Mutating an antibody Fv against a bacterial DUF5615 domain-containing protein

Target sequence: MKILADENVFEPIIEYLRSKGYEVISVRSPELSGASDDEIYQKAVRGKLTIVTMDKDFLRIRRFPPDACGGIILIKIYRRRVDETTEIFRSRFEQLNEQKIQGKLVIITSEGIRIRSSVG

Starting Fv: VH: QVQLVQSGAEVKKPGASVKVSCKASGYTFTFYYIHWVRQAPGQGLEWMGRIAIAIGYTKYAPRLQDRVTMTRDTSTSTVYMELSSLRSEDTAVYYCARLNEFGDGMDYWGQGTTVTVSS VL: DVVMTQSPLSLPVTLGQPASISCKSSQSLRLDISSSALNWFQQRPGQSPRRLIYEASKRDSGVPDRFSGSGSGTDFTLKISRVEAEDVGVYYCMQNLEFPITFGQGTRLEIK

In silico complex, binder last:
């Protein structure tokens, strides 16, 4: 699984994902800095990348079908410290595998995980 | 008022192709997926595929993916389903449908298009 | 493919009595702790299908409250609390978690 992390994903989360053996491409990189949600999505489609994002716009699965890319993981955790958010993400992500993520919108909150499918 | 209006009945020979249209009205066409579902006489429902209208992205049932093509024309708010290399077992009613995956509204189905494949 | 298995396939019911239809999936359809990607459709004679229930238990707009859905994971039930003449038709469960979308075989509900 190759990951595309948008600009709002905390560095400790990117470091965690890399420590798990995933290739992580950051939007903060010079060639992607300032990219729109549409540009991020099209890059993920072209590369079959899994998007990791904090941007609620990706809830719009009709504009951003998760099955056209590797899937979308939305971190829907707000008003918490970076270390708290990272720990919640780590705890929830350990419950997932590539099969559960592939082609899905996976929403991670402080309360749990919700899966949405672009199947319809 | 949301409507999906399909093209009329077709009679085809084996080996031919059929192209069924589905014209949408009463909503923002690009905001929804359109699915195609068929039903052979006296049989259940079979999902054929769907198209994400906004980006033109398609996903087909594996049994049909070599023979089915779905397209859309956003200028006329119309979806097309084309099935090639027709066989007698393709005789069915073909439905287009807008399904609401986040469900605070009703799903909407076209009236169905009968396709008969006979020698 | 996810296999959807309905029972019974034929369901004769007396007017005013309850009806219950079972649907089992070959793998979990769970979306979260309380919902699953399981839908129920009604097809009246000579008509297009109509969705009744989504996410296992949520009623579509305009669907009478005598229809209810329950279950999670792999085992699901559609109940009609009091069958009316207009309820005659075929009922299908459908999963929309995994491609391809798959339907159950259908349950024919008839008034006896």
């Amino acid at each position: 699984m190759k990951i595309l992390a948008d600009e709002n994903v905390f560095e400790p989360i990117i470091e965690y994902l890399r420590s798990k053996g995933y290739e992580v491409i950051s939007v903060r990189s010079p060639e992607l800095s300032g990219a729109s949600d549409d540009e991020i999505y099209q890059k993920a489609v072209r590369g079959k990348l899994t998007i990791v994002t904090m941007d609620k716009d990706f809830l719009r699965i009709r504009r951003f079908p998760p099955d056209a890319c590797g899937g979308i993981i939305l971190i829907k955790i707000y008003r918490r410290r970076v270390d708290e958010t990272t720990e919640i993400f780590r705890s929830r992500f350990e419950q997932l595998n590539e099969q559960k993520i592939q082609g899905k919108l996976v929403i991670i909150t402080s309360e749990g995980i919700r899966i949405r499918s672009s199947v319809g | 008022q949301v409507q999906l209006v399909q093209s009329g009945a077709e009679v085809k020979k084996p080996g031919a192709s059929v192209k069924v249209s589905c014209k949408a009205s009463g909503y923002t066409f690009t905001f929804y997926y359109i699915h195609w579902v068929r039903q052979a006489p006296g049989q259940g429902l079979e999902w054929m595929g769907r198209i994400a209208i906004a980006i033109g992205y398609t996903k087909y049932a594996p049994r049909l993916q070599d023979r089915v093509t779905m397209t859309r024309d956003t200028s006329t708010s119309t979806v097309y389903m084309e099935l090639s290399s027709l066989r007698s077992e393709d005789t069915a009613v073909y439905y287009c449908a807008r399904l609401n995956e986040f469900g605070d509204g009703m799903d909407y189905w076209g009236q169905g298009t009968t396709v008969t494949v006979s020698s | 493919d996810v296999v959807m298995t309905q029972s019974p396939l034929s369901l004769p019911v007396t007017l005013g009595q309850p009806a219950s239809i079972s649907c089992k999936s070959s793998q979990s359809l769970r979306l979260d702790i309380s919902s699953s990607a399981l839908n129920w459709f009604q097809q009246r004679p000579g008509q297009s299908p109509r969705r009744l229930i989504y996410e296992a238990s949520k009623r579509d707009s305009g669907v009478p409250d005598r229809f209810s859905g329950s279950g999670s994971g792999t085992d699901f039930t559609l109940k009609i609390s009091r069958v009316e003449a207009e309820d005659v038709g075929v009922y299908y469960c459908m999963q929309n978690l995994e491609f391809p979308i798959t339907f159950g075989q259908g349950t024919r509900l008839e008034i006896k």

Residues are numbered sequentially along each chain, and antibody positions are marked heavy or light. The heavy chain covers target I61, R62, P65, D67 and A68. The light chain meets target K104, R114 and I115, and both chains reach the target's C-terminal tail, which ends at G120.

Every structure and outcome here comes from computation, not measurement. Each mutant is made from, and compared with, the best design so far, called the parent.

1. The predicted affinity conferred by light D32N falls far below the parent's. The CDR-L1 aspartate forms a salt bridge with target R114, and the mutant has no reliable bound pose. Asparagine is similar in size but neutral, so the charge probably matters.

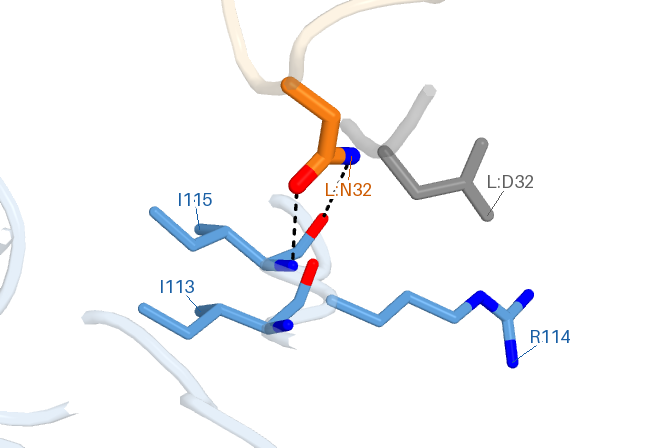
Light D32N near target I113, R114 and I115, with the old side chain gray, the new one orange and target residues blue. Here and below, any dashes link polar atoms that lie close in one sampled model; the discussion ignores those that don't recur across predictions.

2. Modelled binding with heavy Y33T worsens sharply. The CDR-H1 tyrosine hydrogen-bonds to the backbone of target I61 and rests against R62, P65 and G120. The mutant cannot be placed with confidence, plausibly because threonine is too short to span these residues.

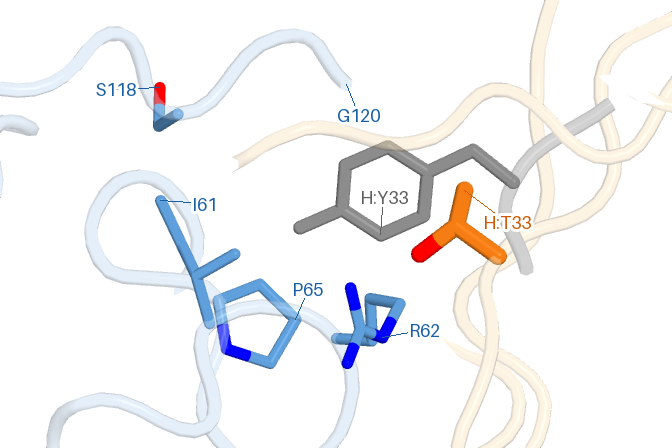
Heavy Y33T beside target I61, R62, P65 and G120.

3. If heavy R50Q and light D32Q are applied, binding is expected to drop steeply. Heavy R50 in CDR-H2 pairs with target D67 and hydrogen-bonds to the target S118 backbone, while light D32 pairs with target R114. Glutamine can supply neither charge. No dependable complex emerges, and either mutation could be responsible.

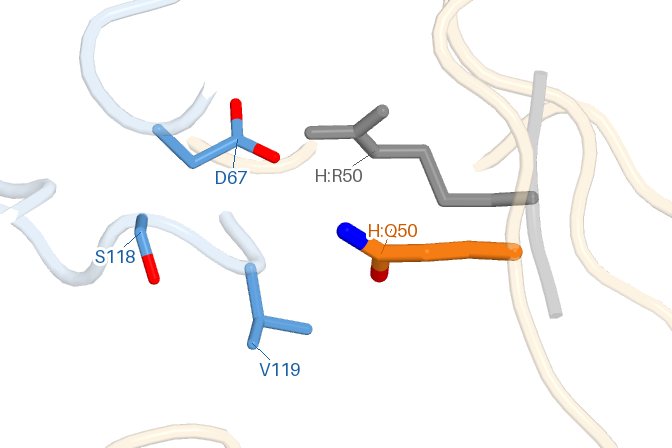
Heavy R50Q with target D67, S118 and V119.

4. The mutant carrying heavy Y32L and heavy A54D is predicted to bind much worse. In the parent, the CDR-H1 tyrosine lies against target R62, which the CDR-H2 alanine only grazes. An acid near that arginine might seem attractive, but the mutant's pose is too uncertain to show a pairing or separate the two effects.

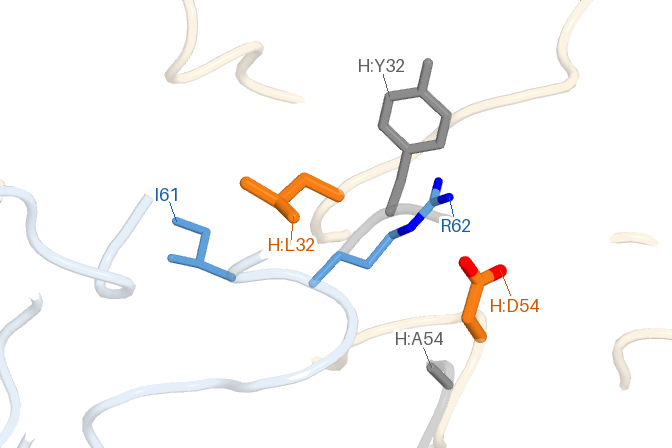
Heavy Y32L and A54D near target I61 and R62.

5. As for heavy Y57R with light F99Y, the modelled Fv binds far more loosely. Heavy Y57 in CDR-H2 hydrogen-bonds to the side chain and backbone of target D67 and touches target A68. Light F99 in CDR-L3 contacts target D67, S118 and V119. Arginine could in principle pair with the aspartate, but no trustworthy pose supports this.

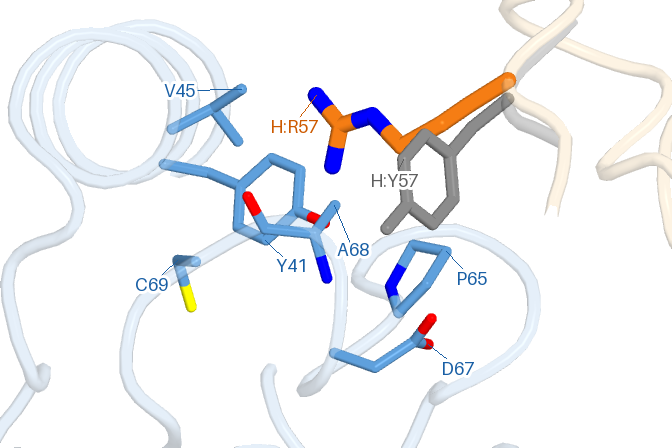
Heavy Y57R, laid onto the parent's pose, near target Y41, P65, D67 and A68.

6. Engineered into the parent, heavy F102M tightens predicted binding. The CDR-H3 phenylalanine sits against target I61 and R116, whereas methionine only brushes target I61 and R62. These lighter contacts do not explain the gain, though a flexible side chain may be easier to accommodate. This mutant becomes the parent.

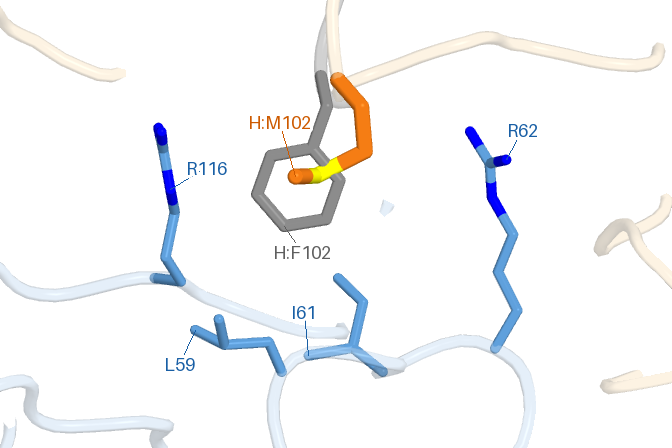
Heavy F102M among target L59, I61, R62 and R116.

7. The computed affinity conferred by heavy E101Y and light L97W trails the parent's by a wide margin. Heavy E101 in CDR-H3 touches target G120. Light L97 in CDR-L3 leans on target K104, and its backbone hydrogen-bonds to target S117. The mutant finds no convincing pose, perhaps because large rings crowd the target's tail.

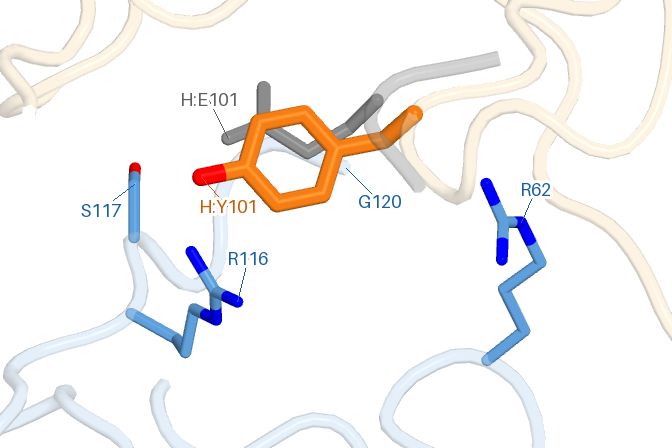
Heavy E101Y with target R62, R116, S117 and G120.

8. Predicted binding with heavy Y57K and heavy K59R worsens greatly. The tyrosine ring that lies on target D67 and A68 is removed, while heavy K59, also in CDR-H2, has only a marginal contact with target D67 to lose. The complex becomes uncertain, suggesting that positive charge is a poor substitute for the ring.

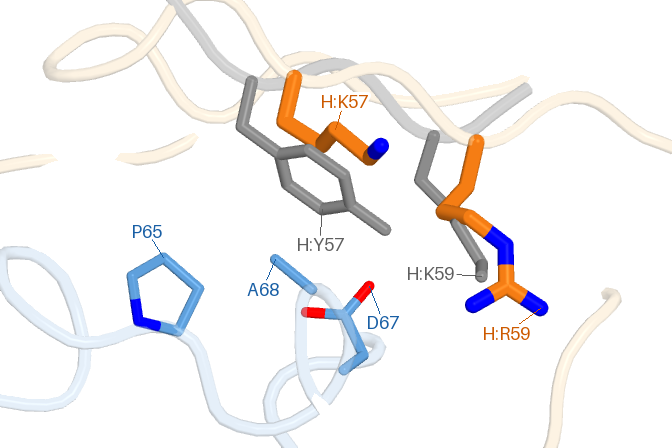
Heavy Y57K and K59R near target P65, D67 and A68.

9. If heavy R50N is applied, computed binding falls a long way, leaving no reliable pose. This single mutation isolates the arginine. Short, neutral asparagine cannot keep the salt bridge to target D67 and probably cannot reach the target S118 backbone.

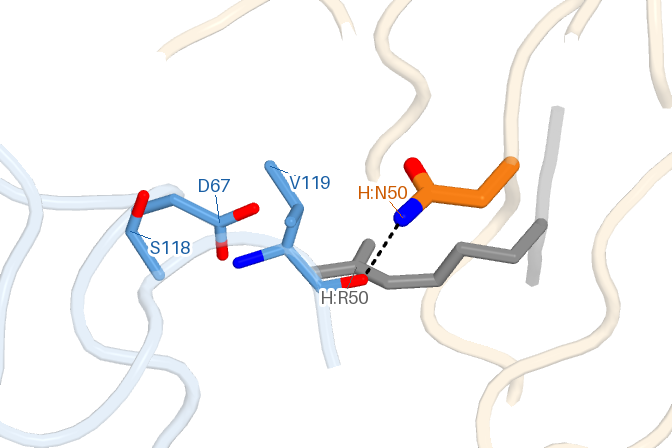
Heavy R50N beside target D67, S118 and V119.

10. The mutant with light L31I and light F99Y is expected to bind far worse. Light L31 in CDR-L1 lies against target I115, joined backbone to backbone by a hydrogen bond, and light F99 now contacts target V119. Neither replacement can be positioned with confidence. Light F99Y also appears in mutant 5, which casts suspicion on its hydroxyl without isolating it.

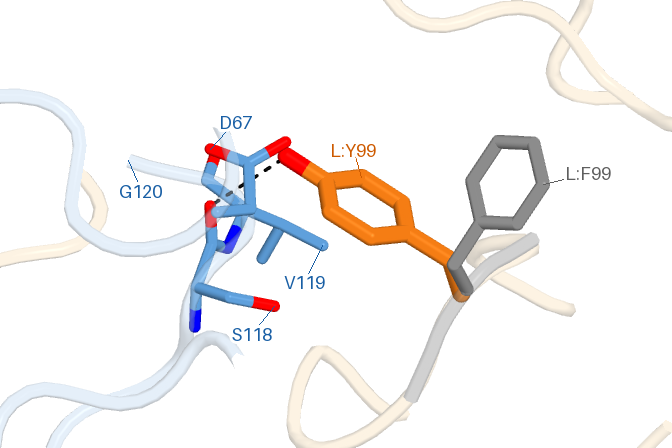
Light F99Y with target D67, S118, V119 and G120.

11. As for heavy Y33F with light E55K, the Fv is predicted to bind more loosely. Phenylalanine contacts target R62 and P65 but lacks the hydroxyl that bonds to target I61. In CDR-L2, lysine gives up the glutamate's salt bridge to target R114 and finds no stable partner. Light D32 and light S35 also lose their bonds to that arginine, so the charge reversal may unsettle the whole cluster, even though an unfavorable approach by light K58 disappears.

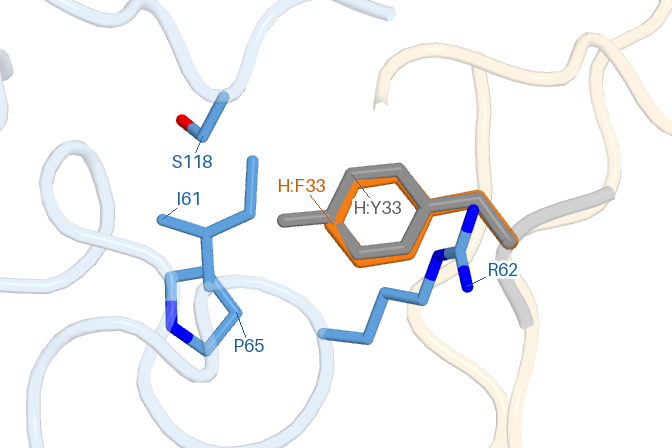
Heavy Y33F beside target I61, R62, P65 and S118.

12. Introduced into the parent, heavy R50S greatly loosens modelled binding. Serine, like glutamine and asparagine here, leaves no dependable complex. All three lack the charge and reach with which arginine engages target D67 and S118, the likely common cause.

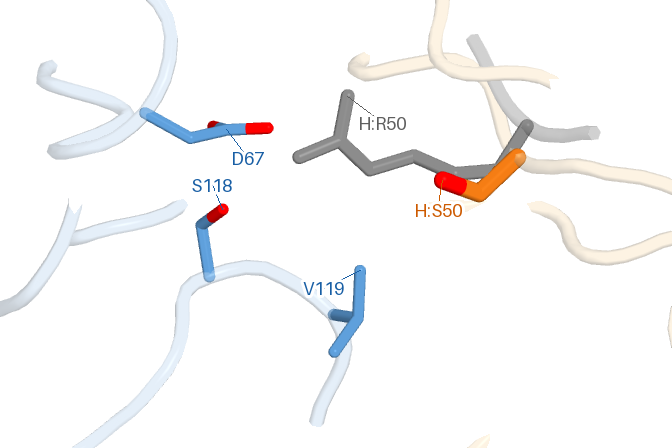
Heavy R50S near target D67, S118 and V119.

13. The predicted affinity conferred by heavy Y33D lags far behind the parent's. Here the tyrosine bonds to the target I61 backbone and contacts target R62 and S118. Aspartate yields no credible pose despite the nearby arginine, so this position appears to need a ring more than a complementary charge.

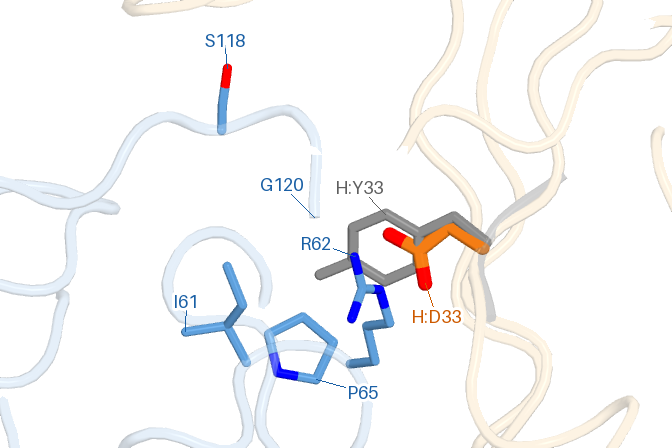
Heavy Y33D with target I61, R62, P65 and S118.

14. Computed binding with heavy F31Y holds about level. Either ring at this CDR-H1 position only skims target R62, which may be why the hydroxyl matters little. Heavy Y33 gains a contact with target G120 without evident benefit, and the parent is retained.

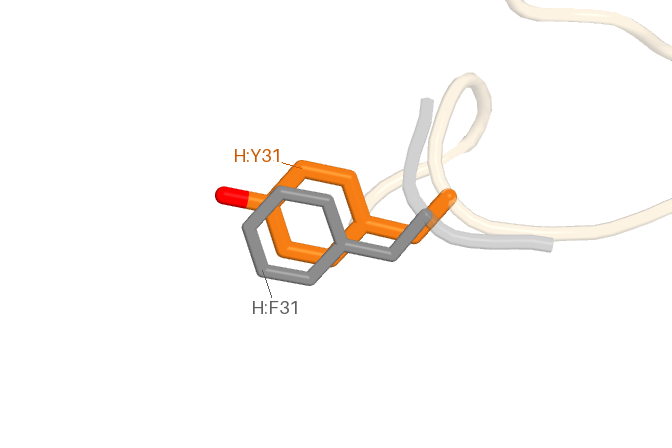
Heavy F31Y, with no target residue close enough to be drawn.

15. If heavy Y57F and heavy K59N are applied, binding is expected to stay roughly flat. Phenylalanine keeps the packing against target D67 and A68 but loses the tyrosine's hydrogen bonds, while asparagine gains one to target D67. The ring may suffice, or the new bond may compensate. Neither mutation is carried forward.

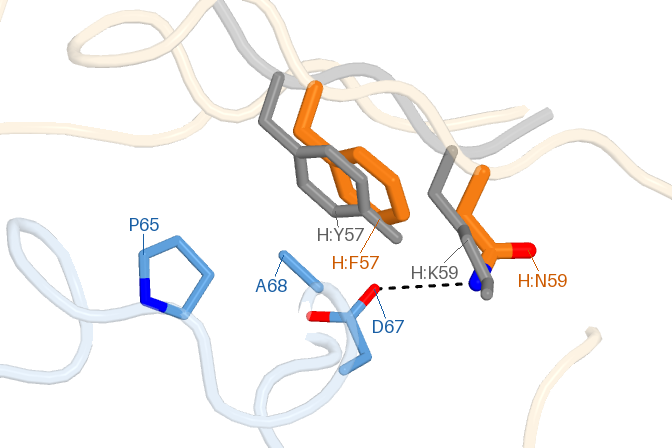
Heavy Y57F and K59N beside target P65, D67 and A68.

16. The mutant with heavy F31D and heavy E101D is predicted to bind better. Heavy D31 still only grazes target R62, heavy D101 still touches target G120, and heavy Y33 gains a contact with that glycine. These contacts leave the improvement unexplained. Extra negative charge may suit this arginine-rich surface, but neither mutation can be credited alone. Both pass into the parent.

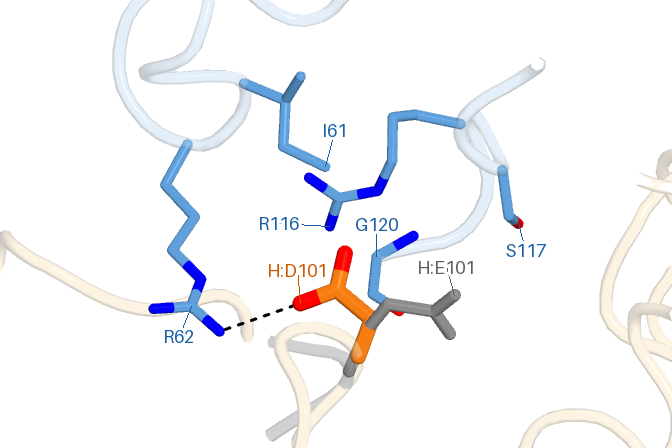
Heavy E101D among target R62, R116, S117 and G120.

17. As for light N96S, the modelled Fv binds more tightly. The CDR-L3 asparagine touches target V119 and bonds through its backbone to target S117. Serine keeps that bond, adds a side-chain hydrogen bond to the same residue and pairs backbones with target S118. Heavy D101 gains a salt bridge to target R116, and heavy Y33 packs against target I61. In exchange, hydrogen bonds from heavy R50 to target S118 and heavy N100 to target R62 vanish, as does light F99's contact with target V119. The smaller side chain seems to let the tail settle differently, and it is kept.

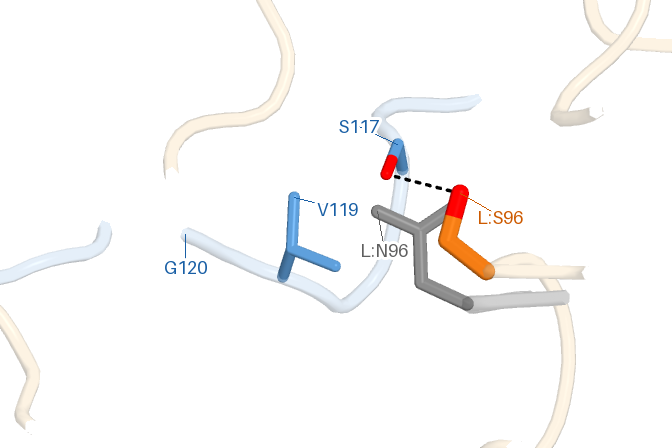
Light N96S near target S117, V119 and G120.

The best design combines heavy F31D, E101D and F102M with light N96S. It is predicted to bind far better than the starting Fv, with a confidently modelled interface.

Final Fv: VH: QVQLVQSGAEVKKPGASVKVSCKASGYTFTDYYIHWVRQAPGQGLEWMGRIAIAIGYTKYAPRLQDRVTMTRDTSTSTVYMELSSLRSEDTAVYYCARLNDMGDGMDYWGQGTTVTVSS VL: DVVMTQSPLSLPVTLGQPASISCKSSQSLRLDISSSALNWFQQRPGQSPRRLIYEASKRDSGVPDRFSGSGSGTDFTLKISRVEAEDVGVYYCMQSLEFPITFGQGTRLEIK

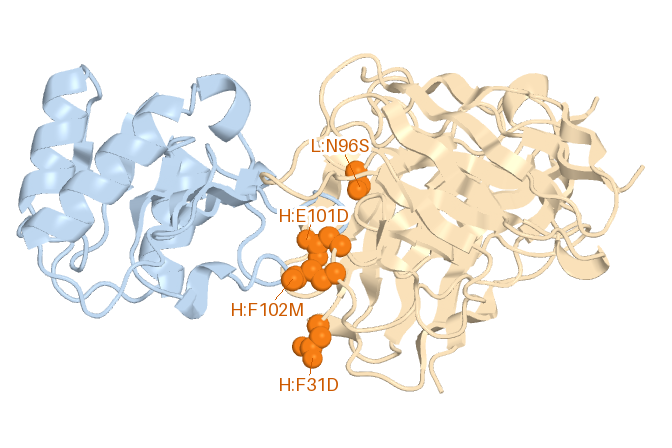
The whole final complex, with the target pale blue, the Fv pale orange and side chains that differ from the start as orange spheres.

For this target, the predictions favor matched charges: arginine at heavy 50 for target D67, and aspartate at light 32, probably supported by light E55, for target R114. The final model also pairs heavy D101 with target R116 and light E98 with target K104. Tyrosine is favored at heavy 33, against target I61, R62 and P65, and an aromatic ring appears preferable at heavy 57, over target D67 and A68.

Near the target's tail, the predictions favor small or flexible side chains, namely serine at light 96 and methionine at heavy 102. Aspartates at heavy 31 and 101 are supported only as a pair. The models argue against neutralizing heavy 50 or light 32 and against shrinking heavy 33. Less certainly, because the evidence comes from double mutants, they disfavor positive charge at heavy 57 or light 55 and added bulk at heavy 101, light 97 or light 99.